# Study guide: reading changes at a nanobody interface

The target is an RNA-binding S4 domain-containing protein from Enterobacterales.

Target sequence: MKEKPTETVRLDKWLWAARFYKTRALAREMIEGGKVHYNGQRSKPGKIVELDAMLTLRQGNDERTVRIIGITEQRRPASEAVNLYEETAESIEKREKNGPGAQNERPDHAAP

Starting binder, a nanobody (VHH) numbered sequentially, and the first parent sequence: EVQLVESGGGLVQAGGSLRLSCVASGIDFDLYVMAWYRQPPGNERDWVATIIDDATFYADSVKGRFTVSRDNAKNTLYLQMNSLEPEDTATYYCWDIFKDIWGQGTLVTVSS

Folding the sequences together gives this model.
């Protein structure tokens, strides 16, 4: 149904809807823990997402950079969730180049 | 080990310009996901600008006056600061978002 246009959606809900995290609570935890940045800024779980904004995400050792290209408050199946974002070619390339021998396992620390 | 070193700060009169540099050293360094922050005296560190691949984002307070750019051949990130105001007085830091590495900072003082 197209008659329910996308409205304002919080970052924590968007991350959950886009299936980056299994729950909104986990999404919130990751945002507050500095594992998610919005246009390179520290953000709050309640930040209202905008089209064309860029997110940087850390998921364990995986680092992703994605552009928001769709906004919804509903958690869609995985095949549809991928339509909400576009991962940059550079982000994909880095993940493919980071083979078993290219680990940066030094502790991740908070900003100074 | 990866290190970031800022330079180019100094004393400048209001209305003037400065170009800050952030030189990265290390084997696995690229400058594709980087930010500039600043810390005014006695205050918290504030976001200034972000560059992600070719996309740039700016704080409202500097939009139109500051430009972030990257020169991969020199392994250097730049912040061009024009029309400087006393409120721009701060220590400026570059930040590698994913590696969570900050430079030591370079002081910019804008006199009226």
């Amino acid at each position: 149904m197209k008659e329910k246009p996308t409205e304002t959606v919080r970052l924590d809900k968007w991350l959950w809807a886009a299936r980056f995290y299994k729950t909104r609570a986990l999404a919130r935890e990751m945002i507050e823990g500095g594992k998610v940045h919005y246009n390179g800024q520290r953000s709050k779980p309640g930040k209202i997402v905008e089209l064309d904004a860029m997110l940087t995400l850390r998921q364990g050792n995986d680092e992703r950079t994605v552009r928001i290209i769709g906004i919804t408050e509903q958690r869609r199946p995985a095949s549809e969730a991928v339509n909400l974002y576009e991962e940059t070619a550079e982000s994909i390339e880095k993940r493919e180049k980071n083979g078993p021998g290219a680990q940066n396992e030094r502790p991740d620390h908070a900003a100074p | 080990e990866v290190q970031l070193v800022e330079s180019g700060g100094g004393l400048v009169q209001a209305g003037g310009s400065l170009r800050l540099s952030c030189v990265a050293s290390g084997i696995d360094f690229d400058l594709y996901v980087m930010a500039w922050y600043r810390q005014p005296p006695g205050n918290e560190r504030d976001w200034v600008a972000t560059i992600i691949d070719d996309a740039t984002f700016y704080a409202d307070s500097v939009k139109g006056r500051f430009t972030v750019s990257r020169d991969n051949a020199k392994n250097t990130l730049y912040l061009q600061m024009n029309s400087l105001e006393p409120e721009d007085t701060a220590t400026y830091y570059c930040w590698d978002i994913f590696k969570d590495i900050w430079g030591q900072g370079t002081l910019v003082t804008v006199s009226s």

Every structure and every binding outcome described here was computed, not measured in a laboratory.

## CDR2 and CDR3

Step 1. Three changes are made together: Asp53Met and Phe57Thr in CDR2, and Asp100Leu in CDR3. What happens to binding?

Prediction: binding is strongly reduced, and the parent sequence stays as it is. In the parent, the binder's Phe57 lies against the target's Asn39 and Met54, while Asp53 makes only slight contact with the target's Thr88 and Glu90. Asp100 has no lasting contact. The model cannot place the changed binder with confidence, so its new contacts are unknown. One plausible factor is that threonine offers less hydrophobic surface than phenylalanine beside Met54, but the three changes cannot be separated.

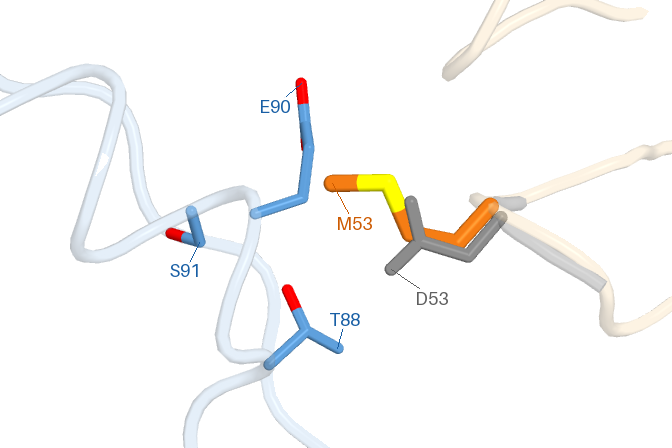
Close-up of Asp53Met, laid onto the earlier design's pose, with the old side chain in gray, the new one in orange and the target's Thr88, Glu90 and Ser91 in blue. The close-ups each come from a single predicted structure, whose polar contacts are dashed; the text follows the consensus of the predictions, so the two can differ.

Step 2. Phe98Asp is tried alone, in CDR3. Does an acidic side chain suit this position?

Prediction: affinity falls sharply, so Phe98 is kept. In the parent sequence, Phe98 rests against the target's Thr56 and Glu63, and its backbone hydrogen-bonds to the target's Arg58. With Asp98 the model finds no reliable pose. A likely reason is charge: aspartate gives up an aromatic surface and brings a negative group towards Glu63, which is also negative.

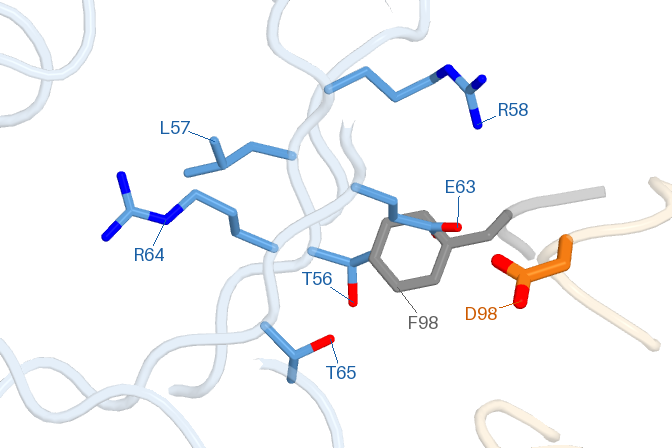
Close-up of Phe98Asp with the target's Thr56, Leu57, Arg58, Glu63, Arg64 and Thr65.

Step 3. Ile52Leu, in CDR2, swaps one hydrophobic side chain for another of the same size. Is the swap neutral?

Prediction: it is not; binding is strongly reduced and the parent sequence is unchanged. Ile52 sits against the target's Met54 in the parent, and the leucine version has no dependable pose to compare it with. Since size and polarity are nearly the same, the different branching of the two side chains may matter here. The contacts themselves do not explain so large an effect.

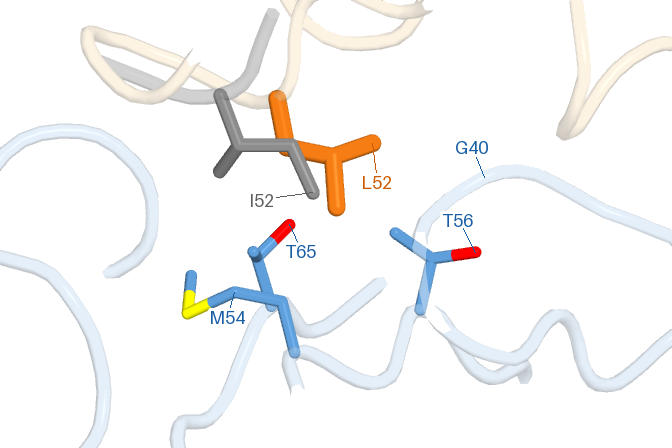
Close-up of Ile52Leu with the target's Gly40, Met54, Thr56 and Thr65.

## CDR1, CDR2 and CDR3 in combination

Step 4. Asp28Met in CDR1 is combined with Ile97Met and Phe98Arg in CDR3. What does the trio do?

Prediction: affinity falls by a large margin, and none of the three changes is carried forward. Before the step, Ile97 touches the target's His37 and Gly40, Phe98 covers Thr56 and Glu63, and Asp28 has no steady partner. Afterwards the complex cannot be modelled with confidence. Replacing the aromatic Phe98 with a charged arginine may contribute, although Glu63 could in principle attract it. The step does not show which change does the harm.

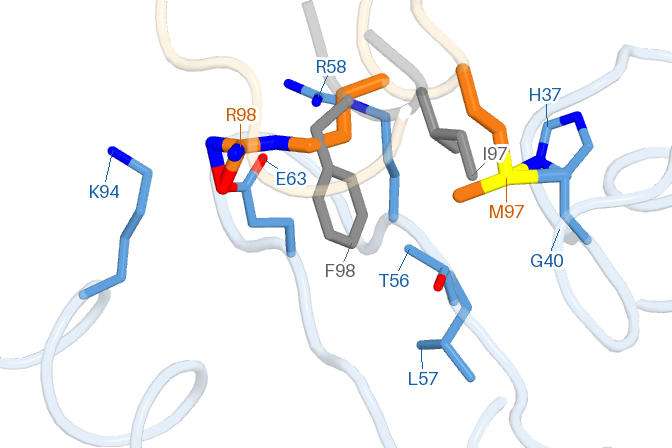
Close-up of Ile97Met and Phe98Arg with the target's His37, Gly40, Thr56, Leu57, Arg58, Glu63 and Lys94.

Step 5. Thr50Trp in CDR2 is paired with Ile97Phe and Lys99His in CDR3. Does adding aromatic bulk help?

Prediction: binding is strongly reduced, and the parent sequence again stands. Its Thr50 side chain hydrogen-bonds to the backbone of the target's Asn39 and also touches Asn39 and Gly40. Ile97 meets His37 and Gly40, while Lys99 has no lasting contact. No trustworthy pose emerges for the new version. Tryptophan is much larger than threonine and lacks its hydroxyl, so position 50 is a reasonable suspect, but only a suspect, because three residues change at once.

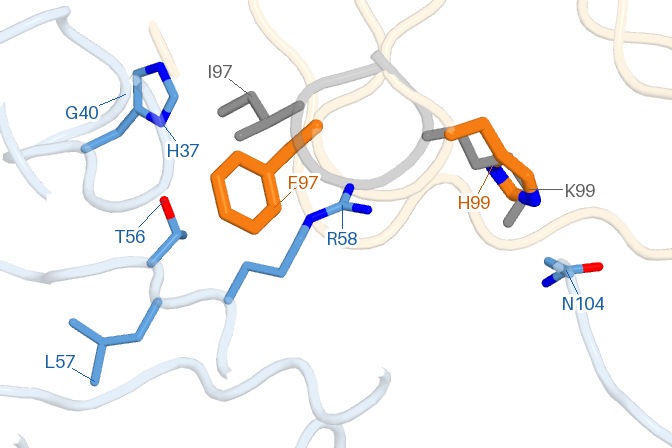
Close-up of Ile97Phe and Lys99His, laid onto the earlier design's pose, with the target's His37, Gly40, Thr56, Leu57, Arg58 and Asn104.

Step 6. Phe98Gln places an uncharged polar side chain in CDR3. Can it stand in for phenylalanine?

Prediction: not fully. Binding is reduced, though less severely than with Asp98, and Phe98 remains. This time the pose is readable. Gln98 keeps the backbone hydrogen bond to the target's Arg58 and the contact with Glu63, and it gains a hydrogen bond to Lys94. What disappears is the packing against Thr56. The loss of hydrophobic, aromatic surface probably outweighs the added polar contact.

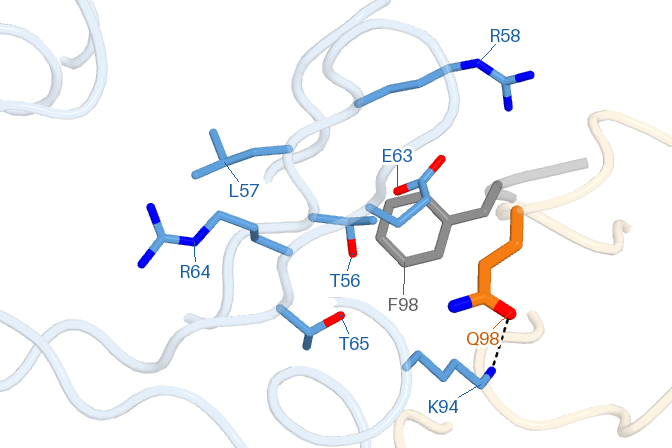
Close-up of Phe98Gln with the target's Thr56, Leu57, Arg58, Glu63, Arg64, Thr65 and Lys94.

Step 7. One change is made in each loop: Asp30Gly in CDR1, Phe57Tyr in CDR2 and Phe98Val in CDR3. How does the set fare?

Prediction: affinity drops steeply, and the parent sequence is retained. Its Asp30 forms a salt bridge with the target's Lys94, at the cost of lying near the like-charged Glu90. Phe57 touches Asn39 and Met54, and Phe98 covers Thr56 and Glu63. The changed binder has no confident placement. Glycine cannot form the salt bridge, and valine is smaller than phenylalanine; either could contribute, but the combination hides their separate effects.

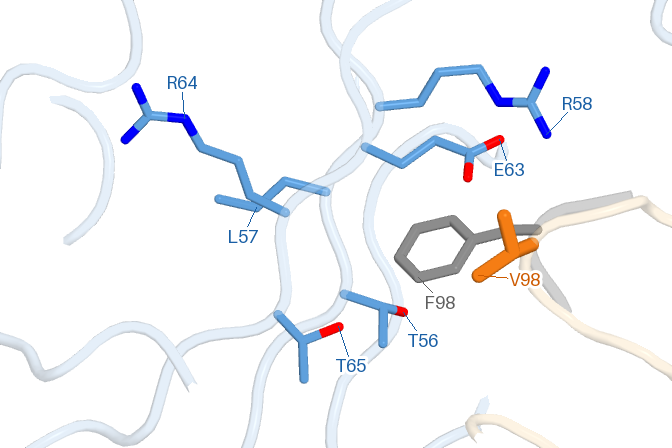
Close-up of Phe98Val, laid onto the earlier design's pose, with the target's Thr56, Leu57, Arg58, Glu63, Arg64 and Thr65.

## CDR2 and CDR1

Step 8. Thr50Ser, in CDR2, removes one methyl group and keeps the hydroxyl. What follows?

Prediction: binding is improved, and Ser50 enters the parent sequence. The side chain still hydrogen-bonds to the backbone of the target's Asn39, although the packing on Asn39 and Gly40 is gone. Elsewhere, Ile52 now also touches Asn39, Asp53 rests on Thr88, and Asp30 is no longer crowded by the like charge of Glu90. The smaller side chain may let the neighbouring residues settle better while preserving the polar contact.

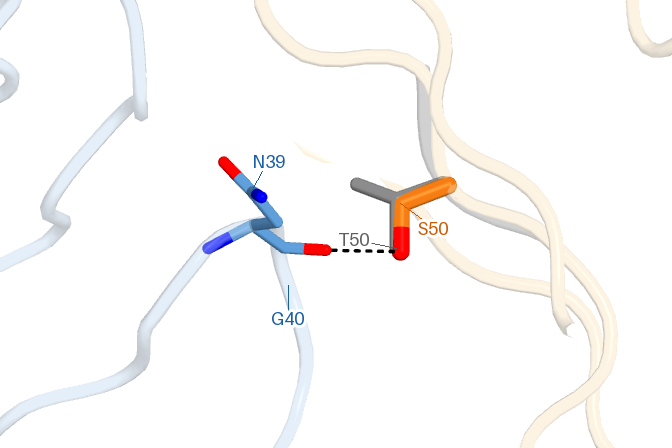
Close-up of Thr50Ser with the target's Asn39 and Gly40.

Step 9. Tyr32Phe, in CDR1, removes a hydroxyl and keeps the aromatic ring. Is the hydroxyl needed?

Prediction: apparently not. Affinity is essentially unchanged, and Tyr32 stays because the swap brings no gain. Both tyrosine and phenylalanine lie against the target's Glu90. The shared ring probably provides most of what this position contributes, with the hydroxyl adding little.

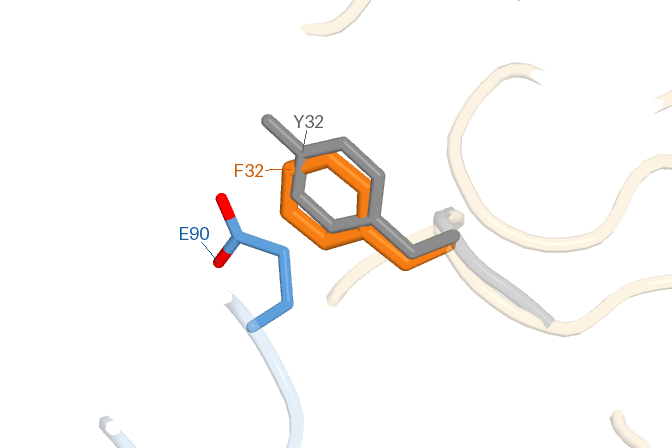
Close-up of Tyr32Phe with the target's Glu90.

Step 10. Asp28Ser in CDR1, Phe57Val in CDR2 and Lys99Arg in CDR3 are introduced together. What is the net effect?

Prediction: affinity rises, and all three changes join Ser50 in the parent sequence. Neither position 28 nor position 99 has a steady target contact before or after. At position 57, valine still touches the target's Asn39 but gives up Met54, which the binder's Ala55 now covers. The smaller valine may make room for that exchange. Even so, the gain belongs to the set, since no step tests its members one by one.

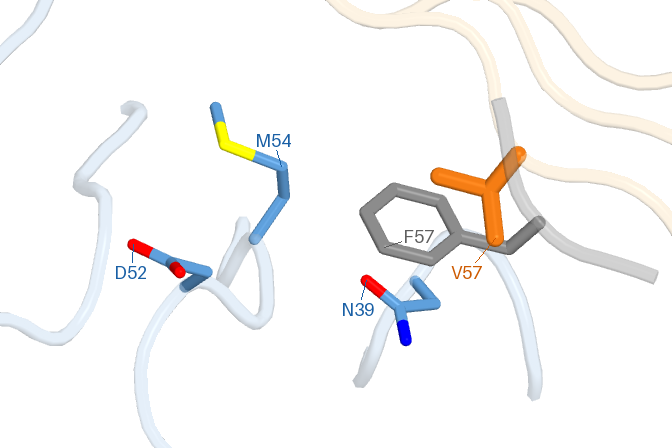
Close-up of Phe57Val with the target's Asn39, Asp52 and Met54.

## CDR3 and CDR2

Step 11. Trp95Gln, in CDR3, trades a large aromatic side chain for a polar one. Is the ring important?

Prediction: it appears to be. Binding is strongly reduced, and Trp95 is kept. In the parent sequence, the tryptophan lies against the target's His37; Gln95 makes no lasting contact at all. The damage also reaches a framework residue, as the binder's Tyr37 loses its side-chain hydrogen bond to the backbone of Gly40. Glutamine is probably too small and too polar to replace the broad aromatic surface beside His37.

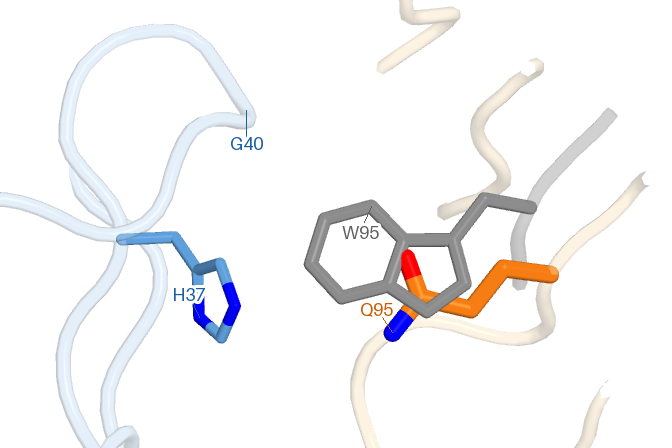
Close-up of Trp95Gln with the target's His37 and Gly40.

Step 12. Asp53Ser, in CDR2, exchanges an acidic side chain for a small neutral one. Which suits the site better?

Prediction: serine does. Binding is improved, and Ser53 is carried forward. Asp53 touches the target's Thr65, Thr88 and Glu90 and hydrogen-bonds to Thr88, yet its negative charge sits close to that of Glu90. Ser53 has fewer contacts, keeping Thr88 and forming a hydrogen bond to Glu90. Removing the charge repulsion is the likely benefit. It comes with one apparent drawback, as the binder's Arg99 now lies near the like-charged Lys94.

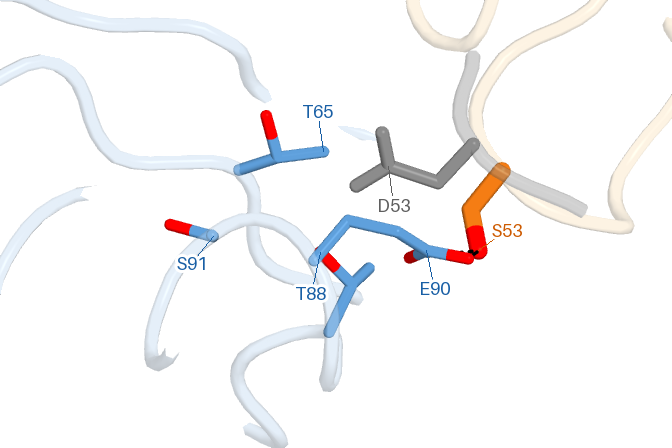
Close-up of Asp53Ser with the target's Thr65, Thr88, Glu90 and Ser91.

## CDR1, CDR2 and CDR3 revisited

Step 13. Tyr32Ala, in CDR1, removes the whole ring rather than just the hydroxyl. Does the position tolerate it?

Prediction: only in part. Affinity falls, and Tyr32 remains in the parent sequence. Alanine still touches the target's Glu90, so the list of contacts looks the same as before. The difference is more likely one of extent, because alanine has far less surface to offer than tyrosine or phenylalanine.

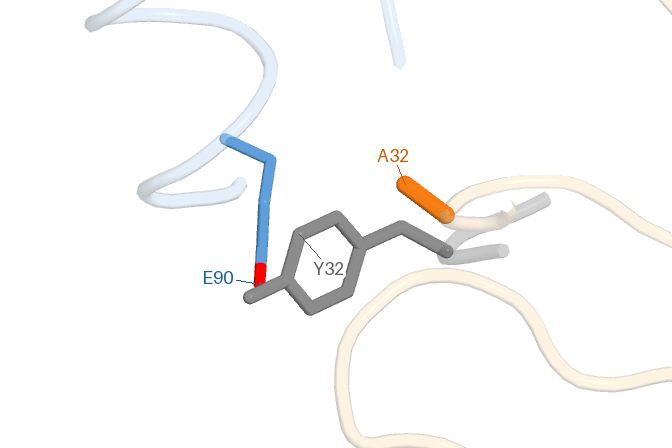
Close-up of Tyr32Ala with the target's Glu90.

Step 14. Ser50Gly, in CDR2, takes away the side chain that carries the hydroxyl. How much does that matter?

Prediction: a great deal. Binding is strongly reduced, and Ser50 is retained. Its hydrogen bond to the backbone of the target's Asn39 vanishes, leaving glycine with only a marginal contact there. The binder's Arg99 also moves out of the like-charge contact with Lys94, but that relief does not rescue the design. Losing the polar group is the probable cause.

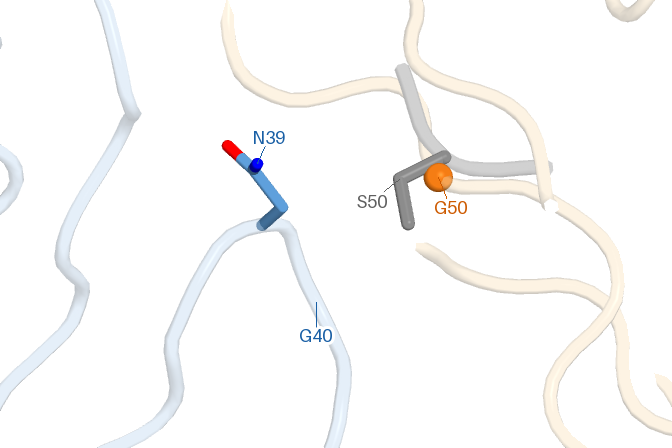
Close-up of Ser50Gly with the target's Asn39 and Gly40.

Step 15. Phe98Lys places a long, positively charged side chain in CDR3. Could the nearby acidic Glu63 favour it?

Prediction: not enough to help. Binding is reduced, and Phe98 stays. Lys98 still touches the target's Thr56 and Glu63, but the contact with Leu57 and the backbone hydrogen bond to Arg58 are both lost. The new side chain also lies close to Lys94, so repulsion between like charges probably adds to the loss of hydrophobic surface.

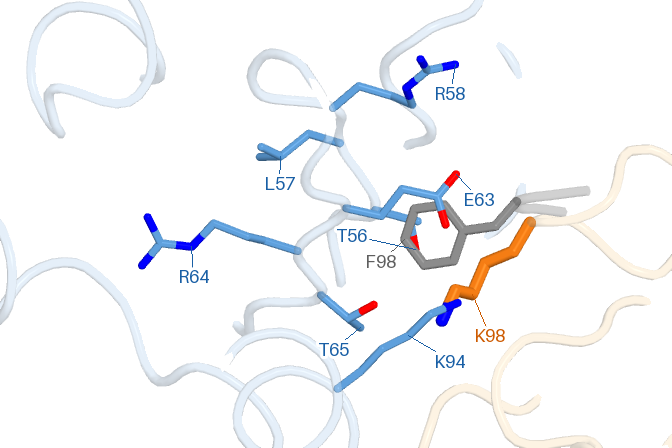
Close-up of Phe98Lys with the target's Thr56, Leu57, Arg58, Glu63, Arg64, Thr65 and Lys94.

Step 16. Ala35Ser in CDR1 is joined by Ile52Leu and Ser53Gly in CDR2. What does this group do?

Prediction: affinity falls sharply, and none of the group is adopted. In the parent, Ile52 packs against the target's Asn39 and Met54, and Ser53 touches Thr88 while hydrogen-bonding to Glu90. Ala35 only grazes Gly40. No reliable pose is available for the new version. Ile52Leu is a plausible contributor, having reduced predicted binding by itself in the starting design, and glycine cannot supply the side-chain hydrogen bond of Ser53. Their shares remain unknown.

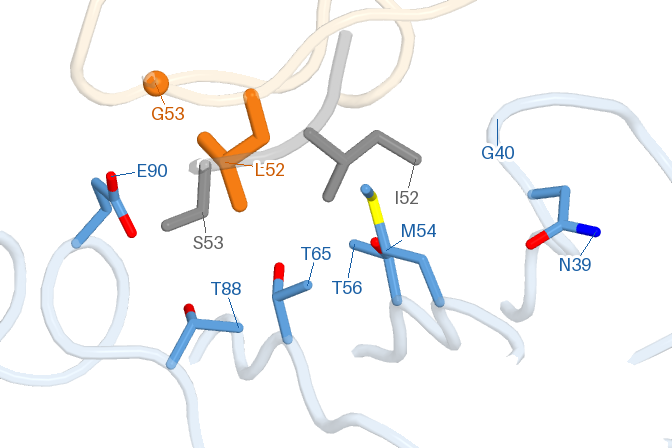
Close-up of Ile52Leu and Ser53Gly with the target's Asn39, Gly40, Met54, Thr56, Thr65, Thr88 and Glu90.

Step 17. Tyr32Phe returns, now in a parent sequence that has changed at five positions since the start. Does the new background alter the answer?

Prediction: it does not. Binding is again about the same, and Tyr32 is kept. Either ring lies against the target's Glu90, which fits the inference that the aromatic surface matters more here than the hydroxyl.

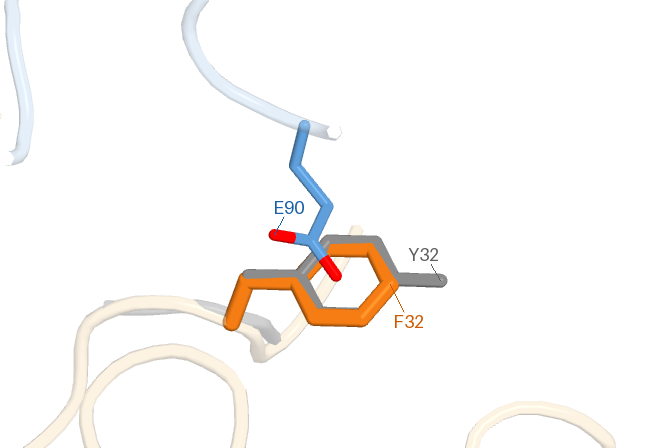
Close-up of Tyr32Phe with the target's Glu90.

## The whole interface

The best design overall is the parent sequence left after this last step. It carries Asp28Ser, Thr50Ser, Asp53Ser, Phe57Val and Lys99Arg, and its predicted binding is far better than that of the starting design.

Final sequence: EVQLVESGGGLVQAGGSLRLSCVASGISFDLYVMAWYRQPPGNERDWVASIISDATVYADSVKGRFTVSRDNAKNTLYLQMNSLEPEDTATYYCWDIFRDIWGQGTLVTVSS

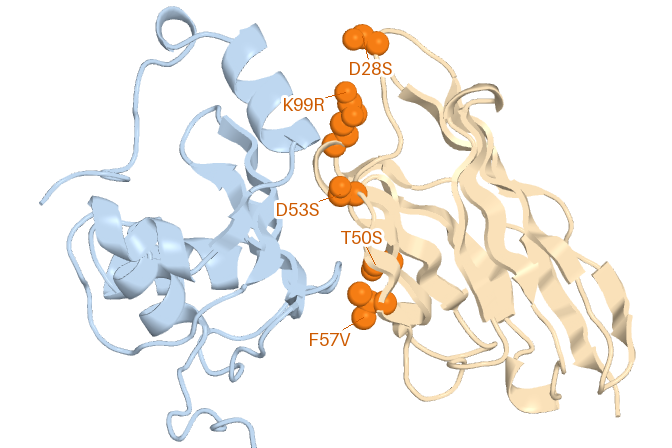
The whole final complex, with the target in pale blue, the binder in pale orange and the side chains that differ from the start shown as orange spheres.

## What this target wants from a binder

In CDR3, the predictions favor large hydrophobic surface. Trp95 beside the target's His37 should stay aromatic, as glutamine costs a great deal. Phe98 serves the patch around Thr56, Leu57 and Glu63; aspartate, glutamine and lysine each weaken predicted binding there, while arginine and valine fail only in company. Ile97 also looks worth keeping, though its replacements were never tested alone.

In CDR2, position 50 calls for a small side chain with a hydroxyl to reach the backbone of Asn39. Serine does better than threonine, and glycine does badly. Ile52 is favored over leucine near Met54. At position 53, close to Glu90, neutral serine is preferred to acidic aspartate. Valine at 57 belongs to a successful set, so its own value is uncertain.

In CDR1, position 32 wants an aromatic ring against Glu90, with or without the hydroxyl. Asp30 forms a predicted salt bridge with Lys94 and seems sensible to keep, although its one replacement came with other changes.

The main things to avoid are negative charge near Glu63 or Glu90, positive charge from position 98 near Lys94, and the loss of the hydroxyl at position 50.